The target is an SMP-LTD domain-containing protein from the microsporidian parasite Hamiltosporidium. The site is a largely helical surface, bordered by strand and loop residues, where acidic side chains lie among hydrophobic ones. The binder is a 114-residue nanobody, numbered sequentially along its chain and not by an antibody convention.

Target sequence: MKITEYTTGYLIPIKISIPLFSFETKFVYNIKSSLNLETFIDILLVEFKSSITRRTIKESSLKNVKELLKYQISHQIHYFNSLINNPRIRDTSYDVPLIISIEKESISIKENIVLPSFINYEIEIFCNDFCIENNVSTEFSGEMSFSLREQIMCFFANISQEMSENTSNVS

Starting nanobody: QVQLVESGGGLVQAEGSLRLSCLVSGDRFSRSVLGWYRQAPGKQREFVARISSRGEIGYADSVRGRFTISKDNSKKTLYLQMGSLQPEDTAVYYCRLVSHRDYWGQGTQVTVSS

Predicted starting complex, target first:
């Protein structure tokens, strides 16, 4: 039997926006992913090309899009990694207030819940269970889990900012 | 409906050991995140340990190395093995099954005398 405290990395919510091409995407990323960043960016470029309504795009514009994708992804990975490695966040479990919101044609659900910050590894299971218990299609589970992960990261960001503000009050 | 019942608390001398149990009713035990929390007099309830549905474990720094969380899916029972107990570990200990309707046990008192 192997005793393990943490065996997986954090799953972080990444958002991509390229307004010039009306391209937006979001996905959950595993910080410990073995897929190198360049390969992942090339996969995203395929998604970008298939999503634009114009048939052709100049190679120079495509190169600029590639650099923008690299910048946005790398910046978010670095930012979230620094948050989760903050000792106050890493070494403490918080009760995190969260909002579940599902708004579709005939369905509107908005609930306030409180989850432990450790739930980060189990958010997808939680969301799937929520959908089943409330007779909501599990197709909403993915968007719900992304939203909850965003809210958890926002909570962590606020804790980090409060610590910085407290130390600056001395002068 | 999910019900959680803690047991195994009591009075113990410093450096002693206790094993807490939490019996969970219902069908959600094996697929839920389970945890132990504690509340000392005059303090807010604090996290102690958790175990995910996949068996991934986390501890509060104050108990790391002294406490061991485990579970038995066939008995629907969550455990906390507490060793090297100190007076600062004195609290009511609660088990939790994490859900959108969040379930807690009623608690079991642990008292560590010097």
């Amino acid at each position: 039997m192997k005793i393990t405290e943490y065996t997986t990395g954090y799953l972080i919510p990444i958002k991509i926006s390229i307004p010039l091409f009306s391209f937006e995407t979001k996905f959950v990323y595993n910080i410990k992913s073995s897929l190198n960043l360049e390969t992942f960016i090339d996969i995203l470029l395929v998604e970008f090309k298939s999503s634009i309504t114009r048939r052709t795009i100049k190679e120079s514009s495509l190169k600029n899009v590639k650099e923008l994708l690299k910048y946005q992804i790398s910046h978010q990975i670095h930012y979230f990694n620094s948050l989760i490695n903050n000792p106050r966040i890493r070494d403490t479990s918080y009760d995190v207030p969260l909002i579940i919101s599902i708004e579709k044609e005939s369905i509107s659900i908005k609930e306030n819940i409180v989850l432990p910050s450790f739930i980060n590894y189990e958010i997808e299971i939680f969301c799937n269970d929520f959908c089943i218990e409330n007779n909501v299609s599990t197709e909403f589970s993915g968007e719900m889990s992304f939203s909850l992960r965003e809210q958890i990261m926002c909570f962590f960001a606020n804790i980090s900012q409060e610590m910085s503000e407290n130390t600056s009050n001395v002068s | 409906q999910v019900q959680l019942v803690e047991s195994g608390g009591g009075l113990v001398q410093a450096e002693g050991s206790l094993r807490l149990s939490c019996l969970v009713s219902g069908d959600r035990f094996s697929r839920s995140v389970l945890g132990w929390y504690r509340q000392a007099p005059g303090k807010q309830r604090e996290f102690v340990a958790r175990i995910s549905s996949r068996g991934e474990i986390g501890y509060a720094d104050s108990v790391r190395g002294r406490f061991t969380i485990s579970k038995d899916n066939s008995k629907k029972t969550l455990y906390l093995q507490m060793g090297s107990l100190q007076p600062e570990d004195t609290a009511v200990y609660y088990c939790r099954l994490v859900s959108h309707r969040d379930y807690w046990g009623q608690g079991t008192q642990v008292t560590v005398s010097s």

At the outset, the nanobody's Arg28, Arg31 and Arg96 form salt bridges with the target's Glu133, Asp129 and Asp95, respectively, while its Val33, Ser52 and Ser53 gather around target Glu122. Each round mutates the working design, meaning the best one so far, and is compared with it. All structures and binding effects here come from computation, not experiment.

## Round 1: D102S

D102S, in CDR3, is predicted to be harmless but brings no gain. Aspartate and serine both merely graze target Val114, so the charge here seems to matter little. The starting nanobody remains the working design.

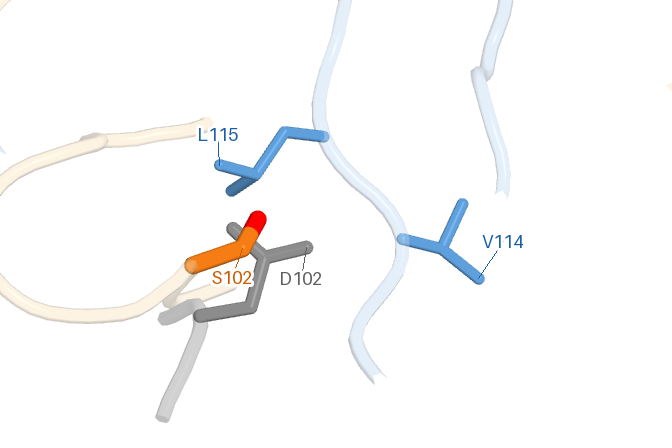
D102S, with the old side chain in gray, the new one in orange, and target Val114 and Leu115 in blue. Throughout, dashed lines are the polar contacts of just the one model drawn; the description keeps to bonds found in a majority of the models.

## Round 2: R96Y

The CDR3 mutation R96Y ranks worse and is dropped. Arginine pairs with target Asp95, whereas the tyrosine variant cannot be placed reliably on the target. A neutral ring cannot form that salt bridge, which is the likely cost.

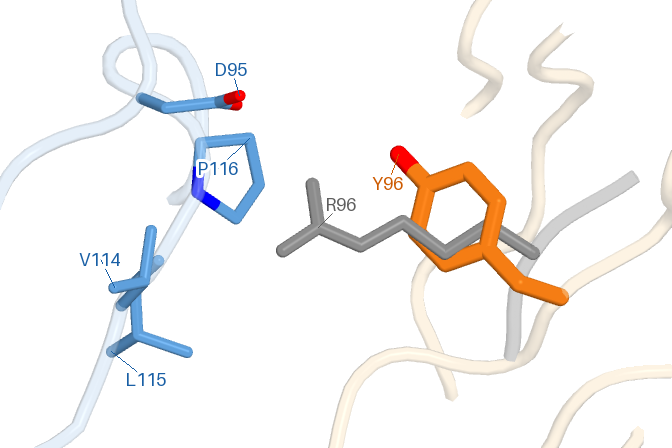
R96Y beside target Asp95, Val114, Leu115 and Pro116.

## Round 3: S99R

With S99R in CDR3, computed binding holds level, and the mutation is not kept. Serine only brushes the target, while arginine lies against target Asp129. The pose shifts, and new hydrogen bonds to target Ser93 and Tyr121 may be offset by lost contacts with target Thr8, Phe126 and Phe130.

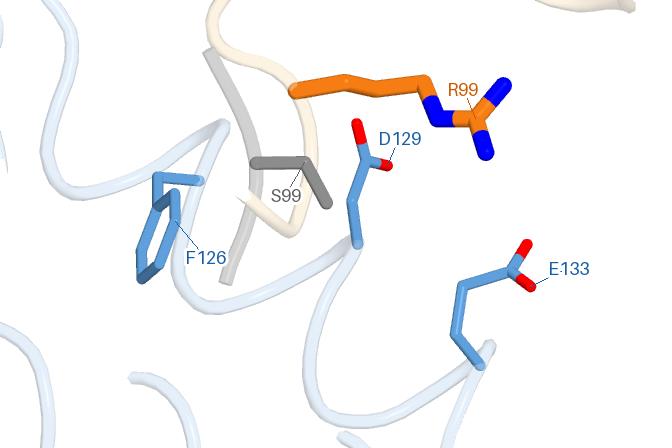
S99R with target Phe126, Asp129 and Glu133.

## Round 4: S52R

S52R, in CDR2, underperforms in silico and is set aside. Serine hydrogen-bonds to target Glu122, but with arginine no dependable pose emerges. Although a positive charge looks attractive beside glutamate, this long side chain may not fit the available space.

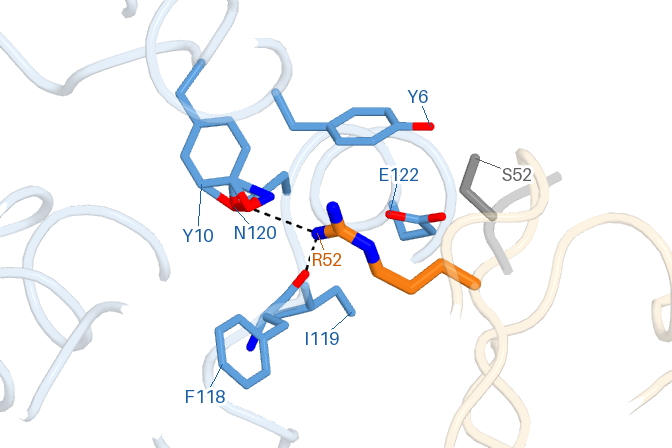
S52R among target Tyr6, Phe118, Ile119 and Glu122.

## Round 5: R28K

R28K in CDR1 leaves the ranking essentially unchanged. Lysine preserves the salt bridge to target Glu133, suggesting that either positive side chain will serve here. The working design retains arginine.

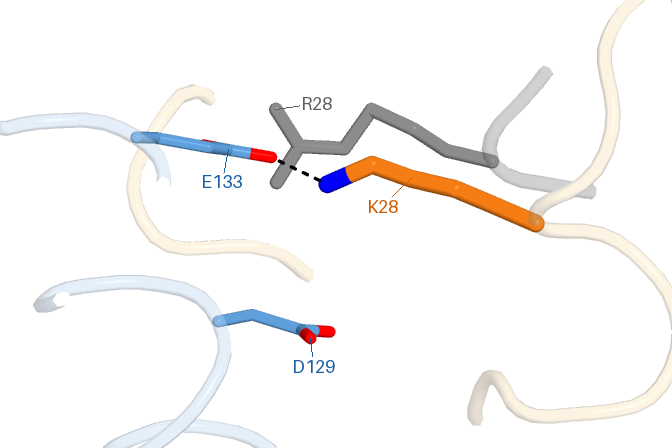
R28K near target Asp129 and Glu133.

## Round 6: Y59N

The CDR2 mutation Y59N is predicted to be neutral and is not adopted. Neither tyrosine nor asparagine touches the target consistently, which probably explains why removing a whole ring changes so little.

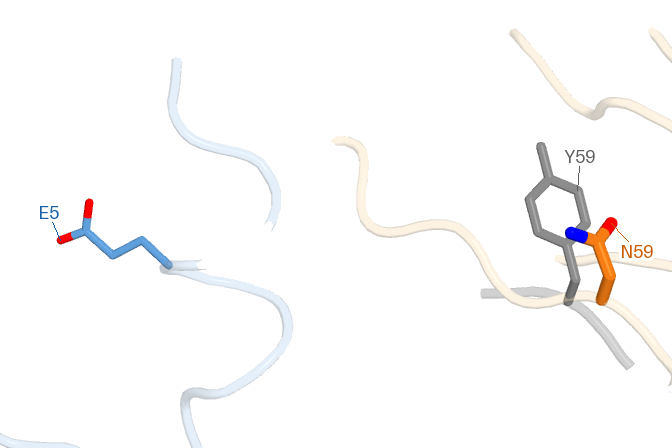
Y59N shown with target Glu5.

## Round 7: R54F

R54F, also in CDR2, ranks about level with the working design, which stays as it is. Arginine's hydrogen bond to the backbone of target Tyr121 gives way to phenylalanine packing against target Tyr121 and Glu122. The pose moves and nanobody Glu56 loses its bond to target Thr8, in what looks like an even trade overall.

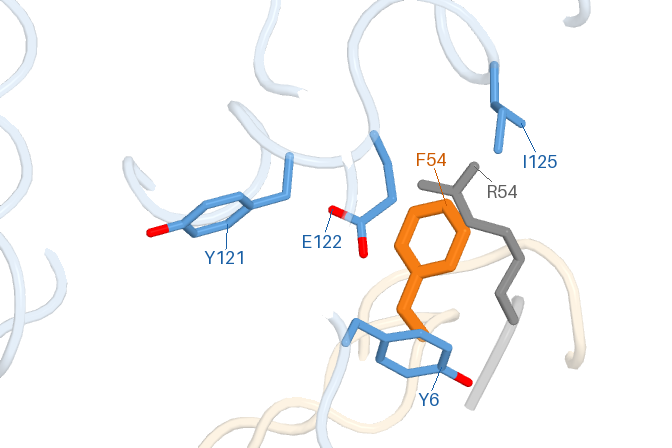
R54F with target Tyr6, Tyr121, Glu122 and Ile125.

## Round 8: V33L

With V33L in CDR1, computed binding goes up sharply. Valine rests against target Ile119 and Glu122, and leucine keeps both contacts while also reaching target Pro116. One extra carbon plausibly fills a hydrophobic gap, outweighing the loss of the hydrogen bond from nanobody Ser52 to target Glu122. V33L enters the working design.

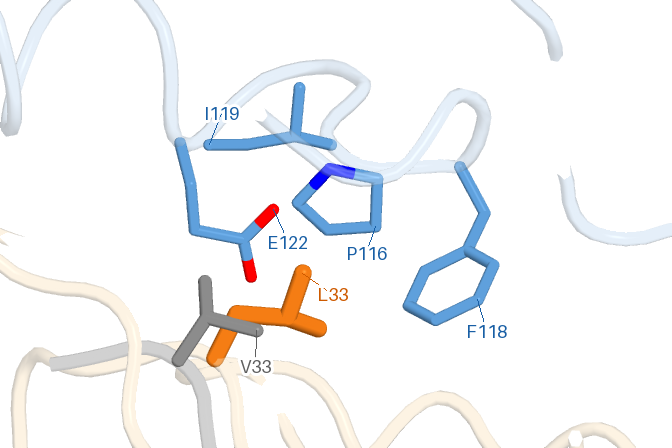
V33L against target Pro116, Phe118, Ile119 and Glu122.

## Round 9: L33M

L33M, at the same position, is predicted to be harmful. Methionine still touches target Ile119 and Glu122 but exchanges target Pro116 for Phe118. Its flexible, unbranched chain may fill the space less snugly, so hydrophobicity alone seems insufficient. Leucine stays.

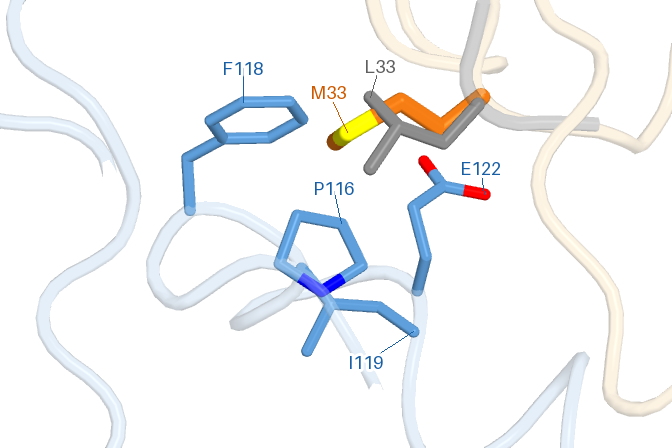
L33M against target Pro116, Phe118, Ile119 and Glu122.

## Round 10: S52H

After S52H in CDR2, the modelled interface improves, and the mutation is carried forward. Serine by now makes only glancing contact with target Glu122. Histidine hydrogen-bonds to target Tyr6 and Glu122 and packs against Phe118 and Glu122. Its compact polar ring apparently fits where the longer arginine may not. Nanobody Asp61 also no longer sits near target Asp91, which could ease a repulsion.

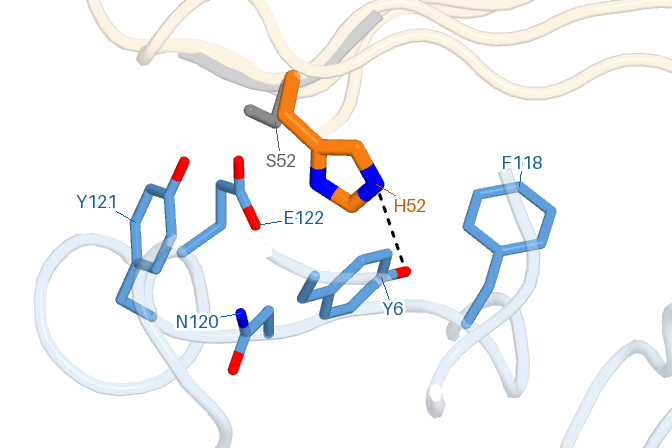
S52H among target Tyr6, Phe118, Tyr121 and Glu122.

## Round 11: L33A

L33A in CDR1 ranks worse, so leucine is retained. In the current pose, leucine nestles against target Phe118, Ile119 and Glu122. Alanine offers only a backbone hydrogen bond to that glutamate, and the nanobody shifts. A methyl group is presumably too small to support the packing.

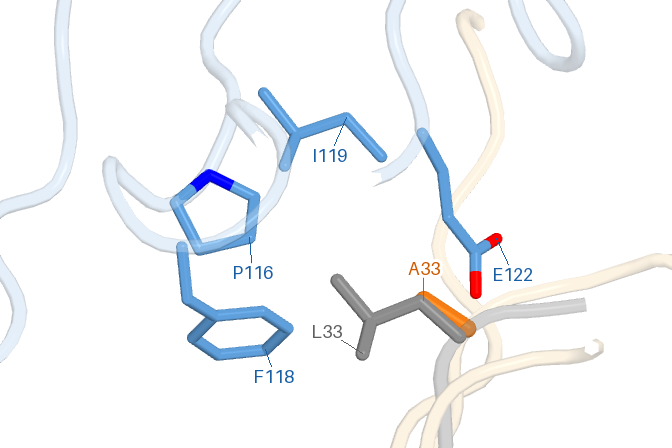
L33A with target Pro116, Phe118, Ile119 and Glu122.

## Round 12: R96S

With R96S in CDR3, computed binding goes down steeply, and the mutation is rejected. Arginine both pairs with target Asp95 and leans on target Pro116, while the serine variant finds no convincing pose. Serine has neither the charge nor the length, and both may matter.

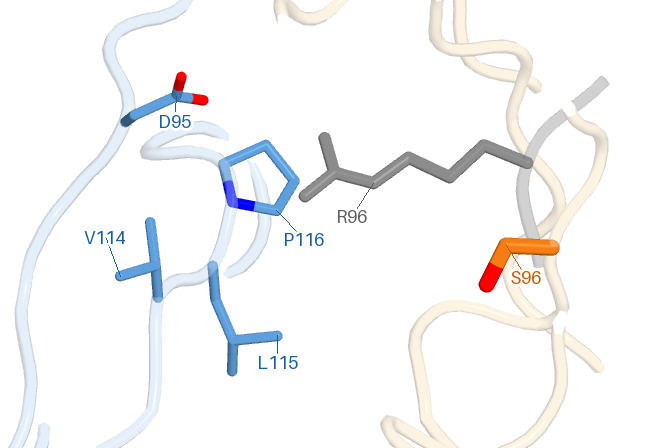
R96S beside target Asp95, Val114, Leu115 and Pro116.

## Round 13: S53A+R96L

S53A+R96L, spanning CDR2 and CDR3, underperforms badly in silico and is discarded. The mutations remove a hydroxyl that bonds to target Glu122 and the charge that pairs with target Asp95, and the resulting pose is uncertain. Earlier rounds make R96L the likelier cause, but the two effects are not separated here.

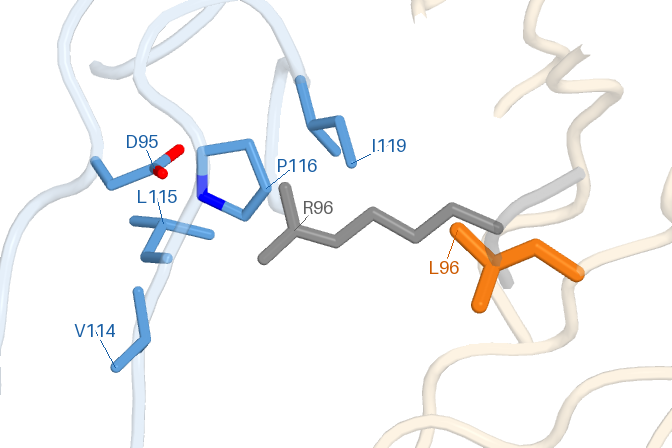
R96L with target Asp95, Val114, Pro116 and Ile119.

## Round 14: S53V+V98I

S53V+V98I, again spanning CDR2 and CDR3, outperforms the working design in silico, and both mutations are kept. Nanobody Val53 gives up serine's side-chain hydrogen bond to target Glu122, retains the backbone one, and packs against target Glu122 and Ile125. Nanobody Ile98 keeps valine's contact with target Pro116 and adds Leu115. Extra nonpolar packing is a reasonable explanation, though neither mutation can be credited alone.

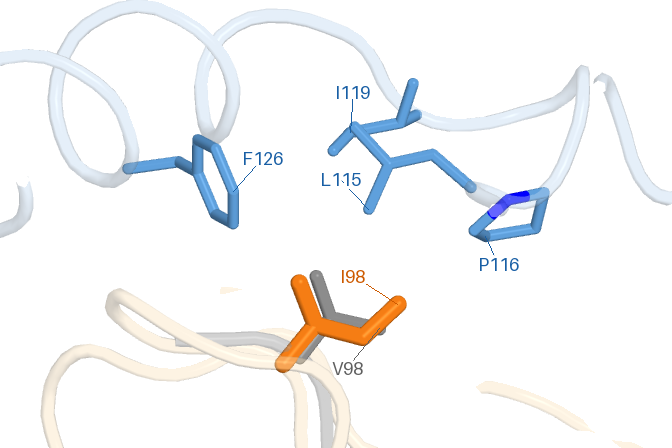
V98I among target Leu115, Pro116, Ile119 and Phe126.

## Round 15: R101G+D102T

The CDR3 pair R101G+D102T ranks far worse and is not kept. The original arginine and aspartate only skim target Phe126 and Val114, respectively, yet the variant has no trustworthy pose. Direct contacts do not explain this. Glycine might loosen the loop, but it is not tested on its own.

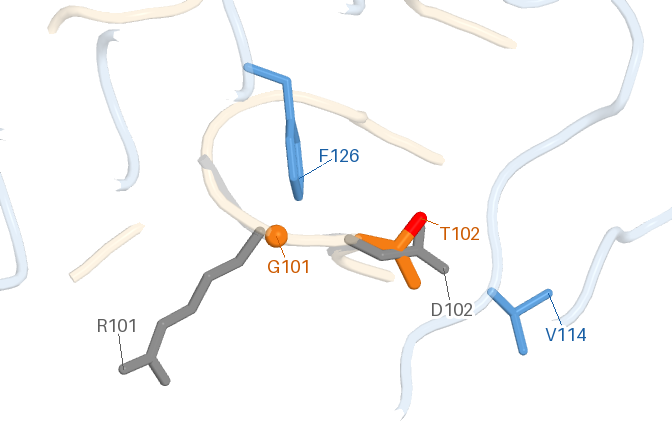
R101G+D102T laid onto the earlier design's pose, with target Val114 and Phe126.

## Round 16: R96Y+H100L

R96Y+H100L, both in CDR3, is predicted to be very harmful and is dropped. The arginine it replaces engages target Asp95 and Pro116, and the histidine lies against target Asp129 and Glu133. The variant's placement is too uncertain to assign new contacts. R96Y already ranks worse alone in an earlier design, so the share due to H100L is unknown.

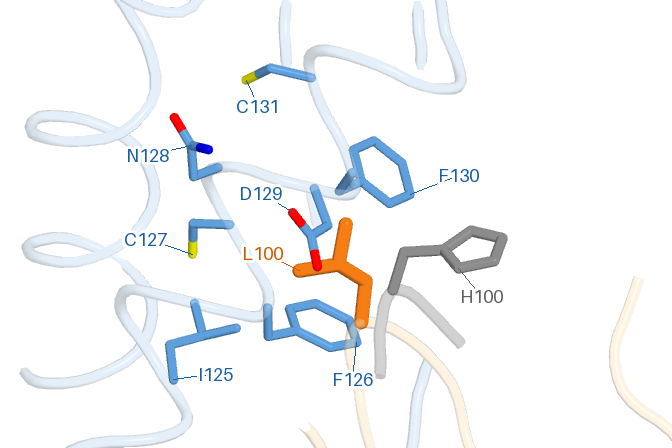
H100L laid onto the earlier design's pose, with target Ile125, Phe126, Asp129 and Phe130.

## Round 17: R50K+H100F

With R50K+H100F, in CDR2 and CDR3, the modelled interface deteriorates greatly, and neither mutation is adopted. Lysine touches target Phe118 just as arginine does. Phenylalanine keeps histidine's contact with target Glu133 but trades Asp129 for Phe126 and Phe130, while nanobody Arg96 loses its packing against target Pro116. These modest changes do not readily account for so large a drop or show which mutation is responsible.

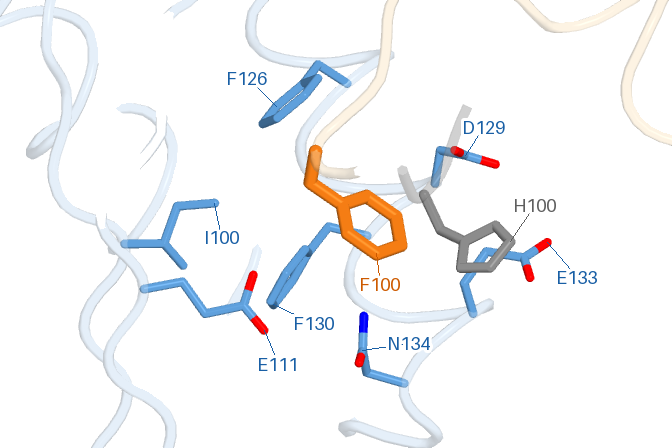
H100F, with the old binder laid onto the new pose, near target Phe126, Asp129, Phe130 and Glu133.

## Round 18: R31N

R31N in CDR1 ranks much worse and is rejected. Arginine makes a salt bridge with target Asp129, whereas the asparagine variant cannot be positioned with confidence. A short, neutral amide probably cannot stand in for that charge pair.

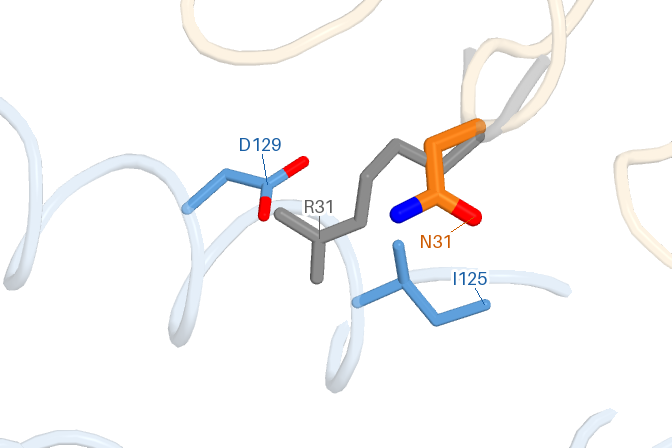
R31N with target Ile125 and Asp129.

## The final design and what the target favors

The best design carries V33L+S52H+S53V+V98I. It ranks far better than the starting nanobody, and its interface is predicted with moderate confidence.

Final nanobody: QVQLVESGGGLVQAEGSLRLSCLVSGDRFSRSLLGWYRQAPGKQREFVARIHVRGEIGYADSVRGRFTISKDNSKKTLYLQMGSLQPEDTAVYYCRLISHRDYWGQGTQVTVSS

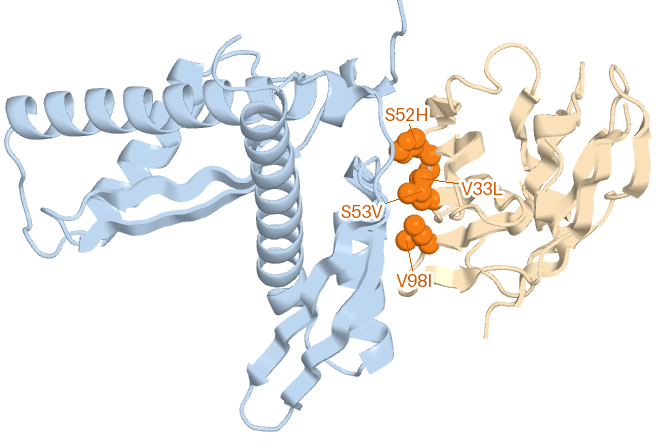
The whole final complex, with the target in pale blue, the nanobody in pale orange, and the side chains that differ from the start as orange spheres.

The predictions favor a binder that meets this target's acidic residues with positive charge and fits closely against the hydrophobic surface between them. Nanobody Arg96 and Arg31 pair with target Asp95 and Asp129, and every variant that replaces either ranks worse. Nanobody Arg28 reaches target Asp129 and Glu133 in the final model, and lysine does about as well there in the starting design.

Around target Pro116, Phe118, Ile119 and Glu122, shape appears to decide the outcome. Nanobody position 33 favors leucine over valine, methionine or alanine, and position 52 favors histidine, which can both pack and hydrogen-bond. Valine at 53 and isoleucine at 98 are favored as a pair, adding packing against target Ile125 and Leu115. The nanobody's Phe47 and Arg50 also cover target Phe118, and its His100 rests on target Asp129 and Glu133.

The predictions argue against neutralizing nanobody positions 31 or 96, putting arginine at 52, or introducing R101G+D102T or R50K+H100F. The single mutations tried at positions 54, 59, 99 and 102 make little difference. The computed gains come from keeping the salt bridges and modestly enlarging small side chains that already face the target.